# Fitting an antibody Fv to a BrnT family toxin

The surface this antibody covers on the BrnT family toxin has three parts. A hydrophobic patch rich in aromatic rings lies under CDR-H2, an acidic stretch beside it meets CDR-H3 and CDR-L3, and the C-terminal helix faces the light chain.

Target: MEITFDPAKDATNKRKHGCSLADAARFDWDTLIYEVDSRFDYGETRYRGLGYIGDRLHQVGFTFEGEAFRAISLRKANRREVRAYEQGNAST

Starting Fv: VH: EVQLVESGGGLVQPGRSLRLSCAASGFTISMVSMNWVRQAPGKGLEWVSGINDFLGIKSYADSVQGRFTISRDNGKNSLYLQMNSLRAEDTALYFCAKRAGGLIGGNGFDVWGQGTMVTVSS VL: QSELTQPRSVSGSPGQSVTISCTGSSSNNVYKNPVHWYQQHPGKAPKLLISGGSYRPSGVPDRFSGSKSGNTASLTISGLQAEDEADYYCQSYNRKKKTWVFGTGTDVTVL

Predicted complex (target, then binder):
Amino acid sequence: MEITFDPAKDATNKRKHGCSLADAARFDWDTLIYEVDSRFDYGETRYRGLGYIGDRLHQVGFTFEGEAFRAISLRKANRREVRAYEQGNAST
Amino acid sequence: EVQLVESGGGLVQPGRSLRLSCAASGFTISMVSMNWVRQAPGKGLEWVSGINDFLGIKSYADSVQGRFTISRDNGKNSLYLQMNSLRAEDTALYFCAKRAGGLIGGNGFDVWGQGTMVTVSS
Amino acid sequence: QSELTQPRSVSGSPGQSVTISCTGSSSNNVYKNPVHWYQQHPGKAPKLLISGGSYRPSGVPDRFSGSKSGNTASLTISGLQAEDEADYYCQSYNRKKKTWVFGTGTDVTVL
């Protein structure tokens, strides 16, 4: 297993958020909490998660491809997400 | 049905070695974080070691670092704990536990075995 | 060694509420990390009650709830029943050490 991503999505993520989807490999995976992202019909099951990269909480959009973790979006968590995570609520 | 069954406990002398096994059924062990937790008689729970669900990174409590080795065999769907240089204070009931991570339910330890007893005594 | 401190015991009468605290240390901060709670009856394996502060696994009664304020997490048992008499443990992840840590444990007695 490994971390994968679409190069086109990575380029978009760099423009929007200033970080590469490759940075998902730096998650502290024991801190990651996630849920099904049901906001749209994506044609596949997608997840939204919150977890730490270094000392900063990040939000990641992802799916599984077999046993591979495919990153779709990655950004620093906003203040509301940080507050929810610190209070023990699952993401947004 | 999801199940964990530990084995390999027993009575051993200080300084000797023992290998614990945990057979998993109802899920694929390589897809989840697996952990060993122990409980000395009449005492609380102590996390011992874990192997995470994505990159297989191993971690150990300070009390066992350098003496215990966690591993898994994906072909046998089994988790192991190699315990070397055993001490009297390692005497405990050893549980295998699955972290709920992966898909749902936060990331607590949601499935536990019944434990295998290790007694280290002269 | 646990860096999560719980009261040794708590008691209440049937139908009352009890609250179990779990206080982090300077090196194991609970307000920034999810906290999990476990119930353990004598001779049995621990059972997950609350995950991540608020999630209750299937089969866990809604009288069990978790909360946090500052560096203290709390488990509340409302409508206390005889079967709730057990040991209770909190758990968190220590991000600096990359280790899991259990609390010192609380013996709940139903009077």

Antibody residues carry H: or L: for the heavy or light chain and are numbered sequentially along each, while target residues have no prefix. All structures and binding effects are model predictions, and experiments might show otherwise.

At the outset, H:F54 rests on W29, F64 and F69. H:R99 forms a salt bridge with D30, L:Y93 hydrogen-bonds to D28, and L:R95 lies across T31 and Y52 while pairing with D55. At the helix, L:P34 sits against Y85. Each round mutates the template, the best design so far.

## Round 1: L:K32N + L:G52L

With L:K32N + L:G52L, predicted binding is about the same, so the template stays. The asparagine keeps the backbone hydrogen bond to Y52 but gives up lysine's packing against E86. In CDR-L2, leucine turns a glancing contact into packing with I33 and G88, plus a backbone bond to G88. L:K98 also pairs with D28, yet the additions bring no net gain.

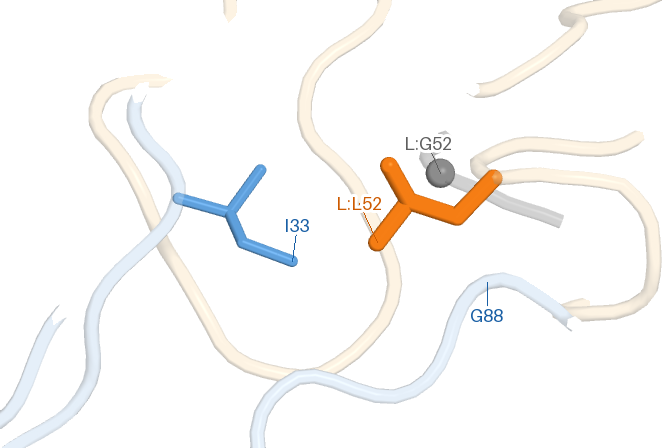
L:G52L beside I33 and G88, with the old residue gray, the new side chain orange and target residues blue. Throughout, dashed lines are the polar contacts of just the one model drawn; some don't hold up in repeat predictions, and the text doesn't count them.

## Round 2: L:N33D + L:R95S

L:N33D + L:R95S makes predicted binding far weaker. The complex can no longer be modelled reliably, leaving only the old contacts to read. Serine cannot match arginine's reach over T31 and Y52 or its charge at D55, and aspartate, replacing an asparagine that grazes Y52, adds negative charge near an acidic surface. Either could be responsible.

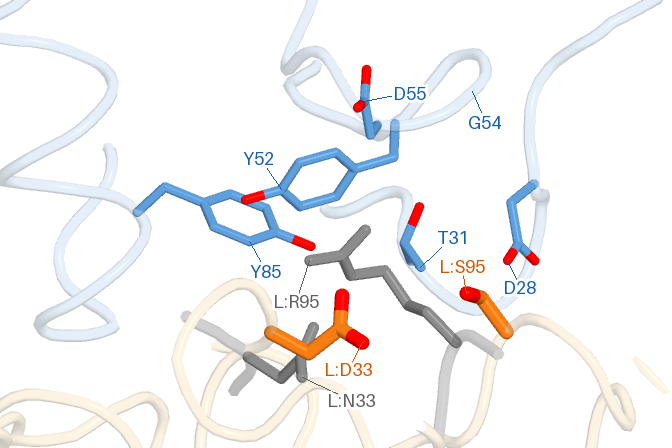
L:R95S and L:N33D, shown with D28, T31, Y52 and D55.

## Round 3: H:G106L + L:P34Y

Predicted binding weakens with H:G106L + L:P34Y. Leucine reaches D30, T31 and I33, where glycine only brushes I33, and tyrosine adds G88 to proline's contact with Y85. Extra contact does not explain a loss; perhaps the glycine or the proline sets a useful loop shape.

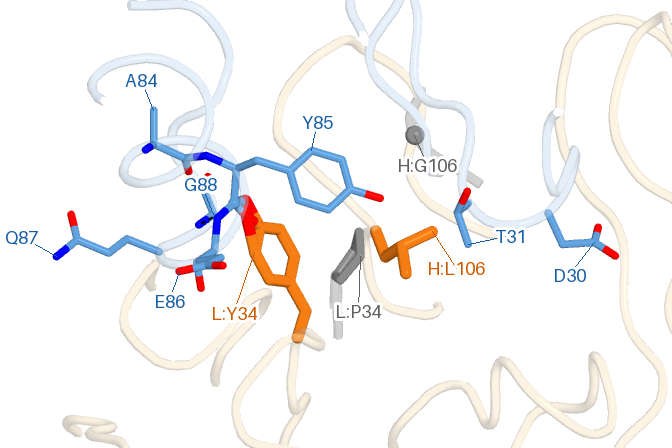
L:P34Y and H:G106L with D30, T31 and the stretch from A84 to G88.

## Round 4: H:M31D + L:G53V

The pair H:M31D + L:G53V leaves predicted binding essentially unchanged and is not kept. In CDR-H1, neither methionine nor aspartate holds a consistent contact. The CDR-L2 valine settles against Q87, where glycine only skims G88.

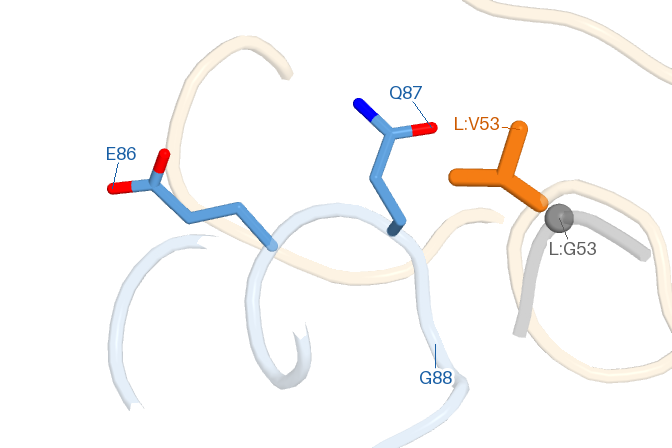
L:G53V near E86, Q87 and G88, with the old binder laid onto the new pose.

## Round 5: L:W100R

L:W100R has no appreciable effect on predicted binding. The CDR-L3 tryptophan hardly reaches D30, whereas arginine forms a salt bridge to it, and L:K98 gains one to D28. The cost of stripping water from these charges may cancel their attraction.

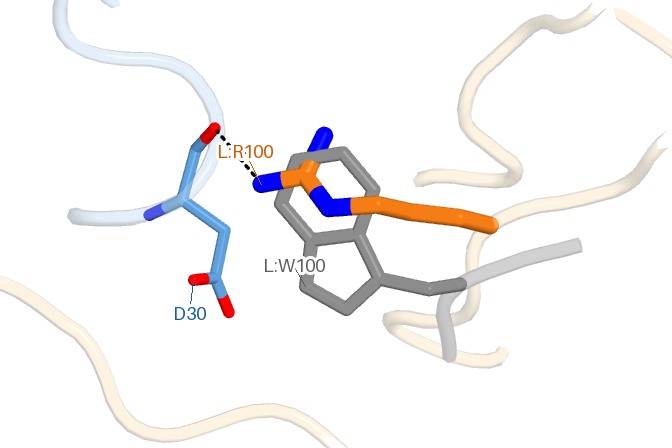
L:W100R next to D30.

## Round 6: H:S30E + H:G102Y

After H:S30E + H:G102Y, predicted binding is level, and the starting design remains the template. Glutamate loses serine's faint contact with E67. In CDR-H3, tyrosine lies against Y34, which glycine only grazes, without a net benefit for the pair.

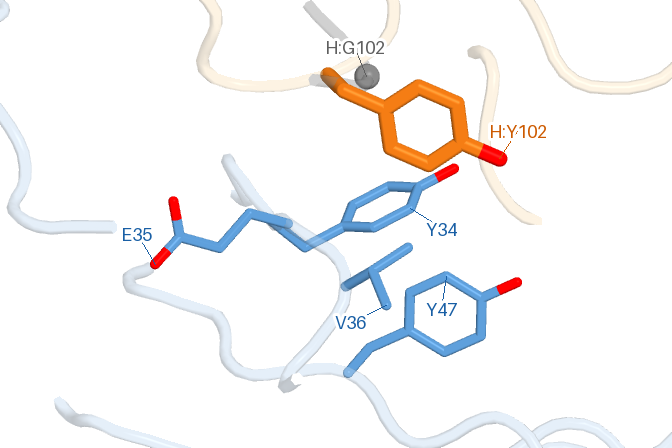
H:G102Y with Y34, E35, V36 and Y47, the old binder superposed on the new pose.

## Round 7: H:G102V

H:G102V strengthens predicted binding and enters the template. Like glycine, valine makes only marginal contact with Y34 here, so the contacts offer no explanation. A β-branched residue may restrict CDR-H3 to a favorable shape in a way that glycine or tyrosine does not.

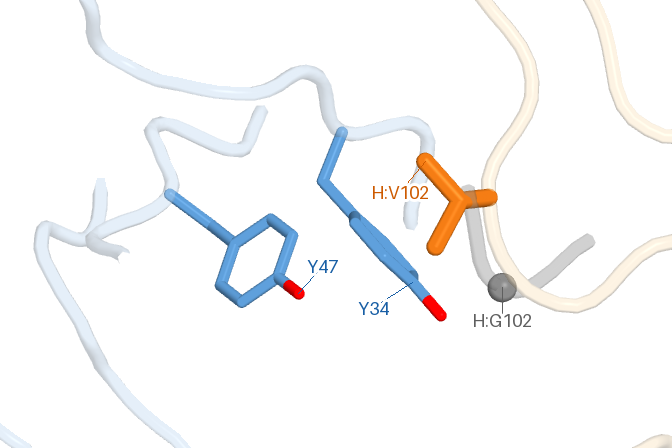
H:G102V near Y34 and Y47, the old binder overlaid on the new pose.

## Round 8: H:F54A

Predicted binding is weaker with H:F54A. In the current template, the ring nestles among M1, W29, L32, Y34, F64 and F69, while alanine retains only F64. This single mutation ties the loss to the position, most likely through reduced burial of the hydrophobic patch.

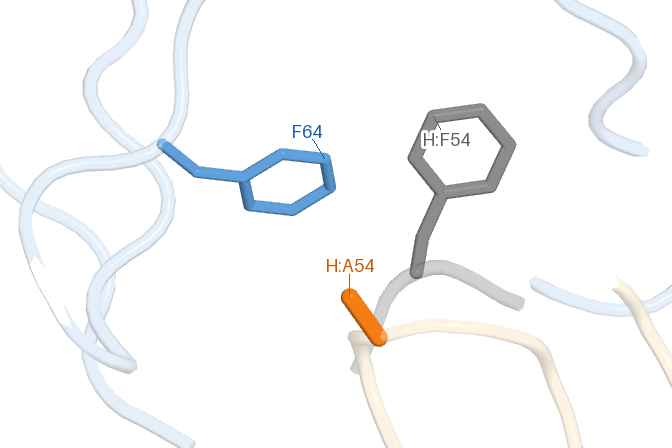
H:F54A beside F64, with the old binder placed on the new pose.

## Round 9: H:R99K

H:R99K gives much the same predicted binding, and arginine stays. Lysine lies loosely by D30 and L32 without arginine's salt bridge to D30. That bridge therefore seems dispensable, at least while a positive charge remains nearby.

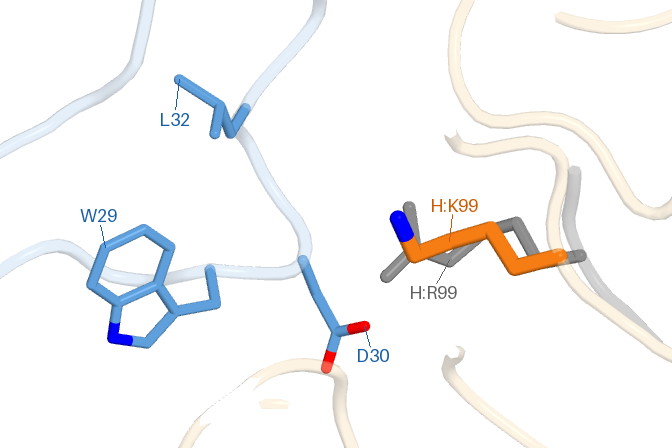
H:R99K with W29, D30 and L32.

## Round 10: H:F54M + H:V102A

Together, H:F54M + H:V102A weaken predicted binding. Methionine keeps M1 and W29 and adds a backbone bond to M1, but lets go of the rest of the patch. Alanine actually sits more snugly against Y34 than valine, while H:N107 loses its hydrogen bond to the D30 backbone. Both mutated positions have mattered individually, so either could contribute.

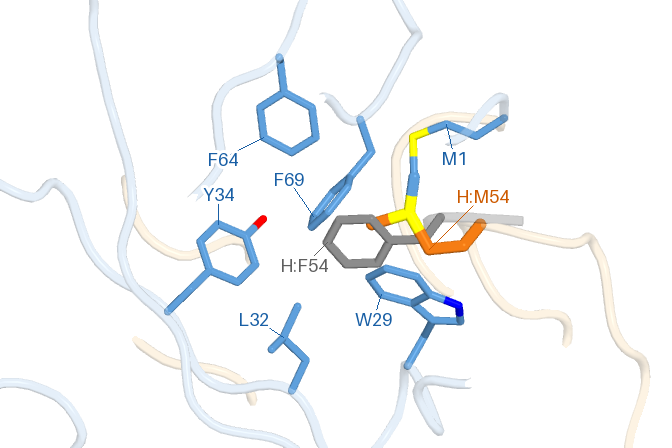
H:F54M among M1, W29, L32, Y34, F64 and F69.

## Round 11: H:N52Y + H:G105L

Weaker predicted binding follows H:N52Y + H:G105L. Tyrosine lies on W29 and hydrogen-bonds to its backbone, where asparagine makes scant contact, and H:I57 also meets W29. Meanwhile H:F54 loses W29, L32 and Y34, suggesting that the new ring displaces it. The leucine merely trades a faint contact with G88 for one with N89, though losing glycine could also strain CDR-H3.

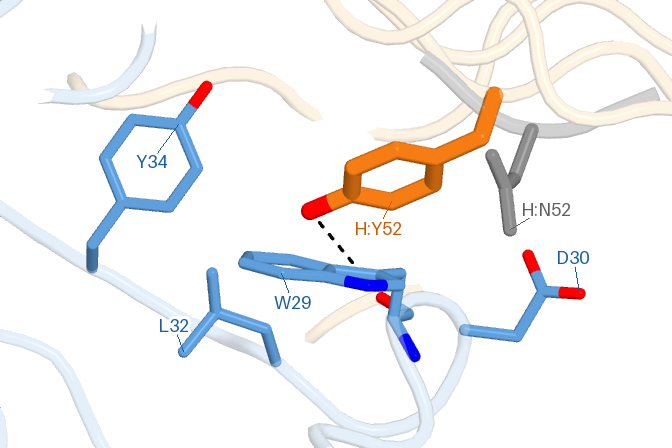
H:N52Y alongside W29, D30, L32 and Y34.

## Round 12: L:K32S + L:G53V

With L:K32S + L:G53V, predicted binding is stronger, and both are carried forward. Serine gives up the backbone bond to Y52 and only skims the target. Valine rests against Q87, which glycine scarcely reaches, and L:P34 gains G88. The light chain may fit the helix end better, but the same valine brings no gain with its round 4 partner, so neither mutation can claim the credit.

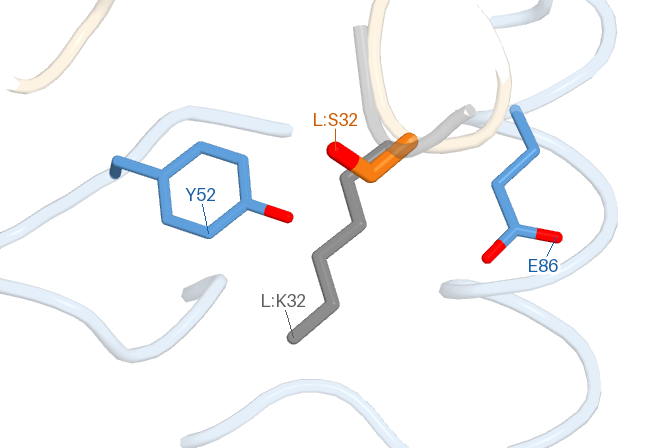
L:K32S with Y52 and E86.

## Round 13: H:D53K + L:Y31A

H:D53K + L:Y31A yields stronger predicted binding and becomes the template. Aspartate only grazes M1 and W29, whereas lysine lies against F64. The light-chain position stays marginal to E86, and contacts from H:M31 to M1 and from H:N107 to D30 disappear. Lysine's methylenes plausibly suit the hydrophobic patch better than a carboxylate, although the alanine's share is unknown.

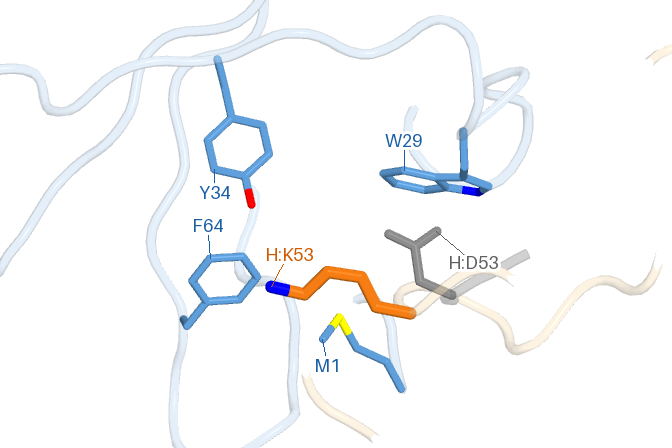
H:D53K near M1, W29, Y34 and F64.

## Round 14: H:F54L + H:L55M

Predicted binding turns weaker with H:F54L + H:L55M. The new leucine keeps much of the patch but loses F69 and the backbone bond to M1 that phenylalanine now makes. Methionine preserves its predecessor's contacts with I3 and W29, making the missing ring the likelier cause.

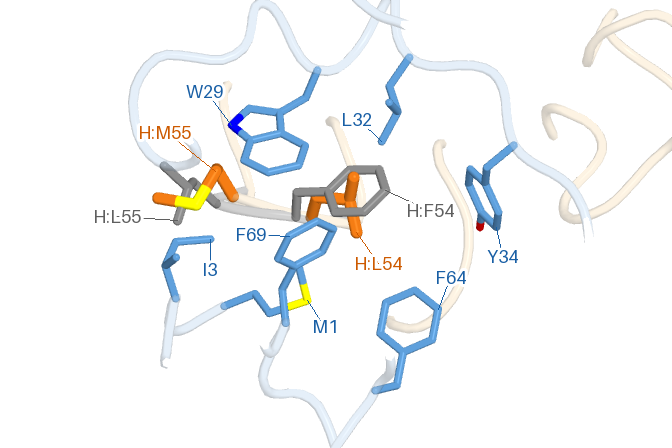
H:F54L and H:L55M with M1, I3, W29, F64 and F69.

## Round 15: H:L103I

For H:L103I, predicted binding holds steady, and leucine is retained. Both isomers only brush Y34, so their branching probably matters little. H:M31 regains M1 to no evident effect.

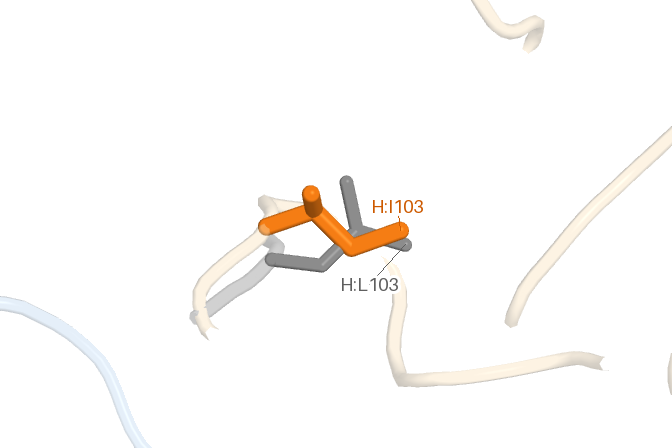
H:L103I, with no target residue close enough to be drawn.

## Round 16: H:K53Y + H:F54I

The combination H:K53Y + H:F54I weakens predicted binding. Tyrosine exchanges lysine's F64 contact for packing with M1 and a hydrogen bond to Y34, and isoleucine holds only M1 and W29. H:M31 also loses E67, and H:V102 loses E35 and Y47. Moving the aromatic ring one position along apparently fails to cover the same patch.

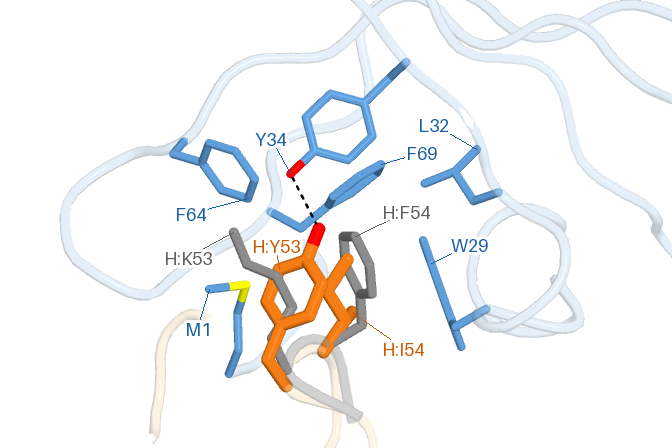
H:F54I and H:K53Y with M1, W29, Y34, F64 and F69.

## Round 17: H:F54I + L:S54K

H:F54I + L:S54K also gives weaker predicted binding. Isoleucine keeps the backbone bond to M1 but packs only against W29, so that bond seems insufficient by itself. Lysine just reaches Q87, where serine has no lasting contact, and H:M31 again loses E67.

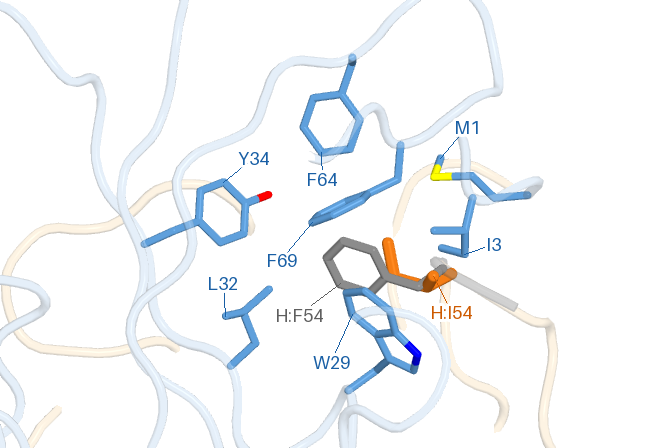
H:F54I with M1, I3, W29, L32, F64 and F69.

## Round 18: H:F54I + H:L103F

With H:F54I + H:L103F, predicted binding is weaker. Where leucine only brushes Y34, the CDR-H3 phenylalanine engages I33, Y34, E35 and A90 and forms a backbone bond to Y34. Isoleucine, however, loses L32, F69 and the bond to M1. Any benefit in CDR-H3 seems too small to offset that.

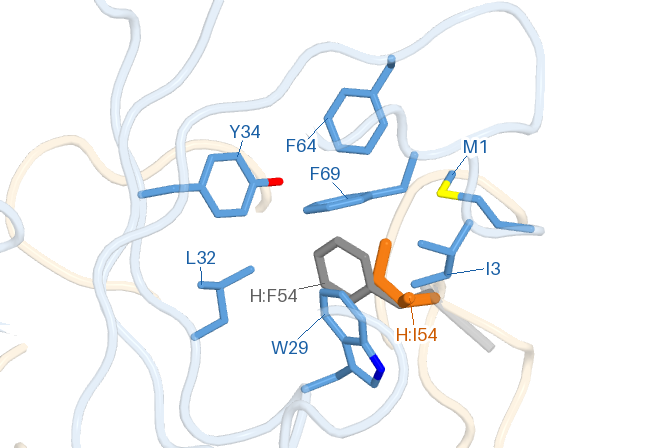
H:F54I shown against M1, W29, L32, Y34, F64 and F69.

## The final design

The best design is the round 13 template, carrying H:D53K + H:G102V + L:Y31A + L:K32S + L:G53V. Its predicted binding is far stronger than the starting design's, and its interface is modelled with confidence.

Final Fv: VH: EVQLVESGGGLVQPGRSLRLSCAASGFTISMVSMNWVRQAPGKGLEWVSGINKFLGIKSYADSVQGRFTISRDNGKNSLYLQMNSLRAEDTALYFCAKRAGVLIGGNGFDVWGQGTMVTVSS VL: QSELTQPRSVSGSPGQSVTISCTGSSSNNVASNPVHWYQQHPGKAPKLLISGVSYRPSGVPDRFSGSKSGNTASLTISGLQAEDEADYYCQSYNRKKKTWVFGTGTDVTVL

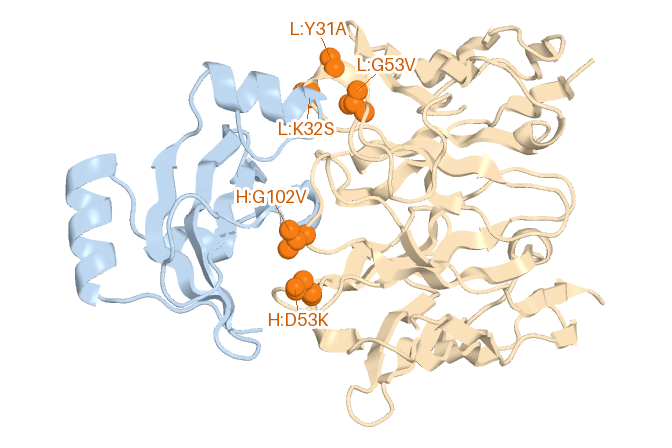
The final complex, with the target pale blue, the binder pale orange and side chains that differ from the start as orange spheres.

## What this target wants

Above all, the predictions favor phenylalanine at H:54, spanning M1, W29, L32, F64 and F69, flanked by H:K53 on F64 and H:L55 on I3 and W29. Every design with alanine, methionine, leucine or isoleucine at H:54 has weaker predicted binding, though only alanine is tested alone.

In CDR-H3 they favor valine at H:102, which ends up against Y34, E35 and Y47. Glycine looks safest at H:105 and H:106, whose backbones both bond to G88. Around the helix, the preferred combination is compact: L:A31, L:S32, L:P34 and L:V53.

Along the acidic stretch, the favored design keeps L:Y93 on D28, a positive charge at H:99 near D30, and L:R95 over T31 and Y52. The predictions argue against removing L:R95 while adding an acid at L:33, and against bulky replacements at H:52 and H:105 together. Extra salt bridges bring no computed gain, and new contacts elsewhere never make up for losing the ring at H:54.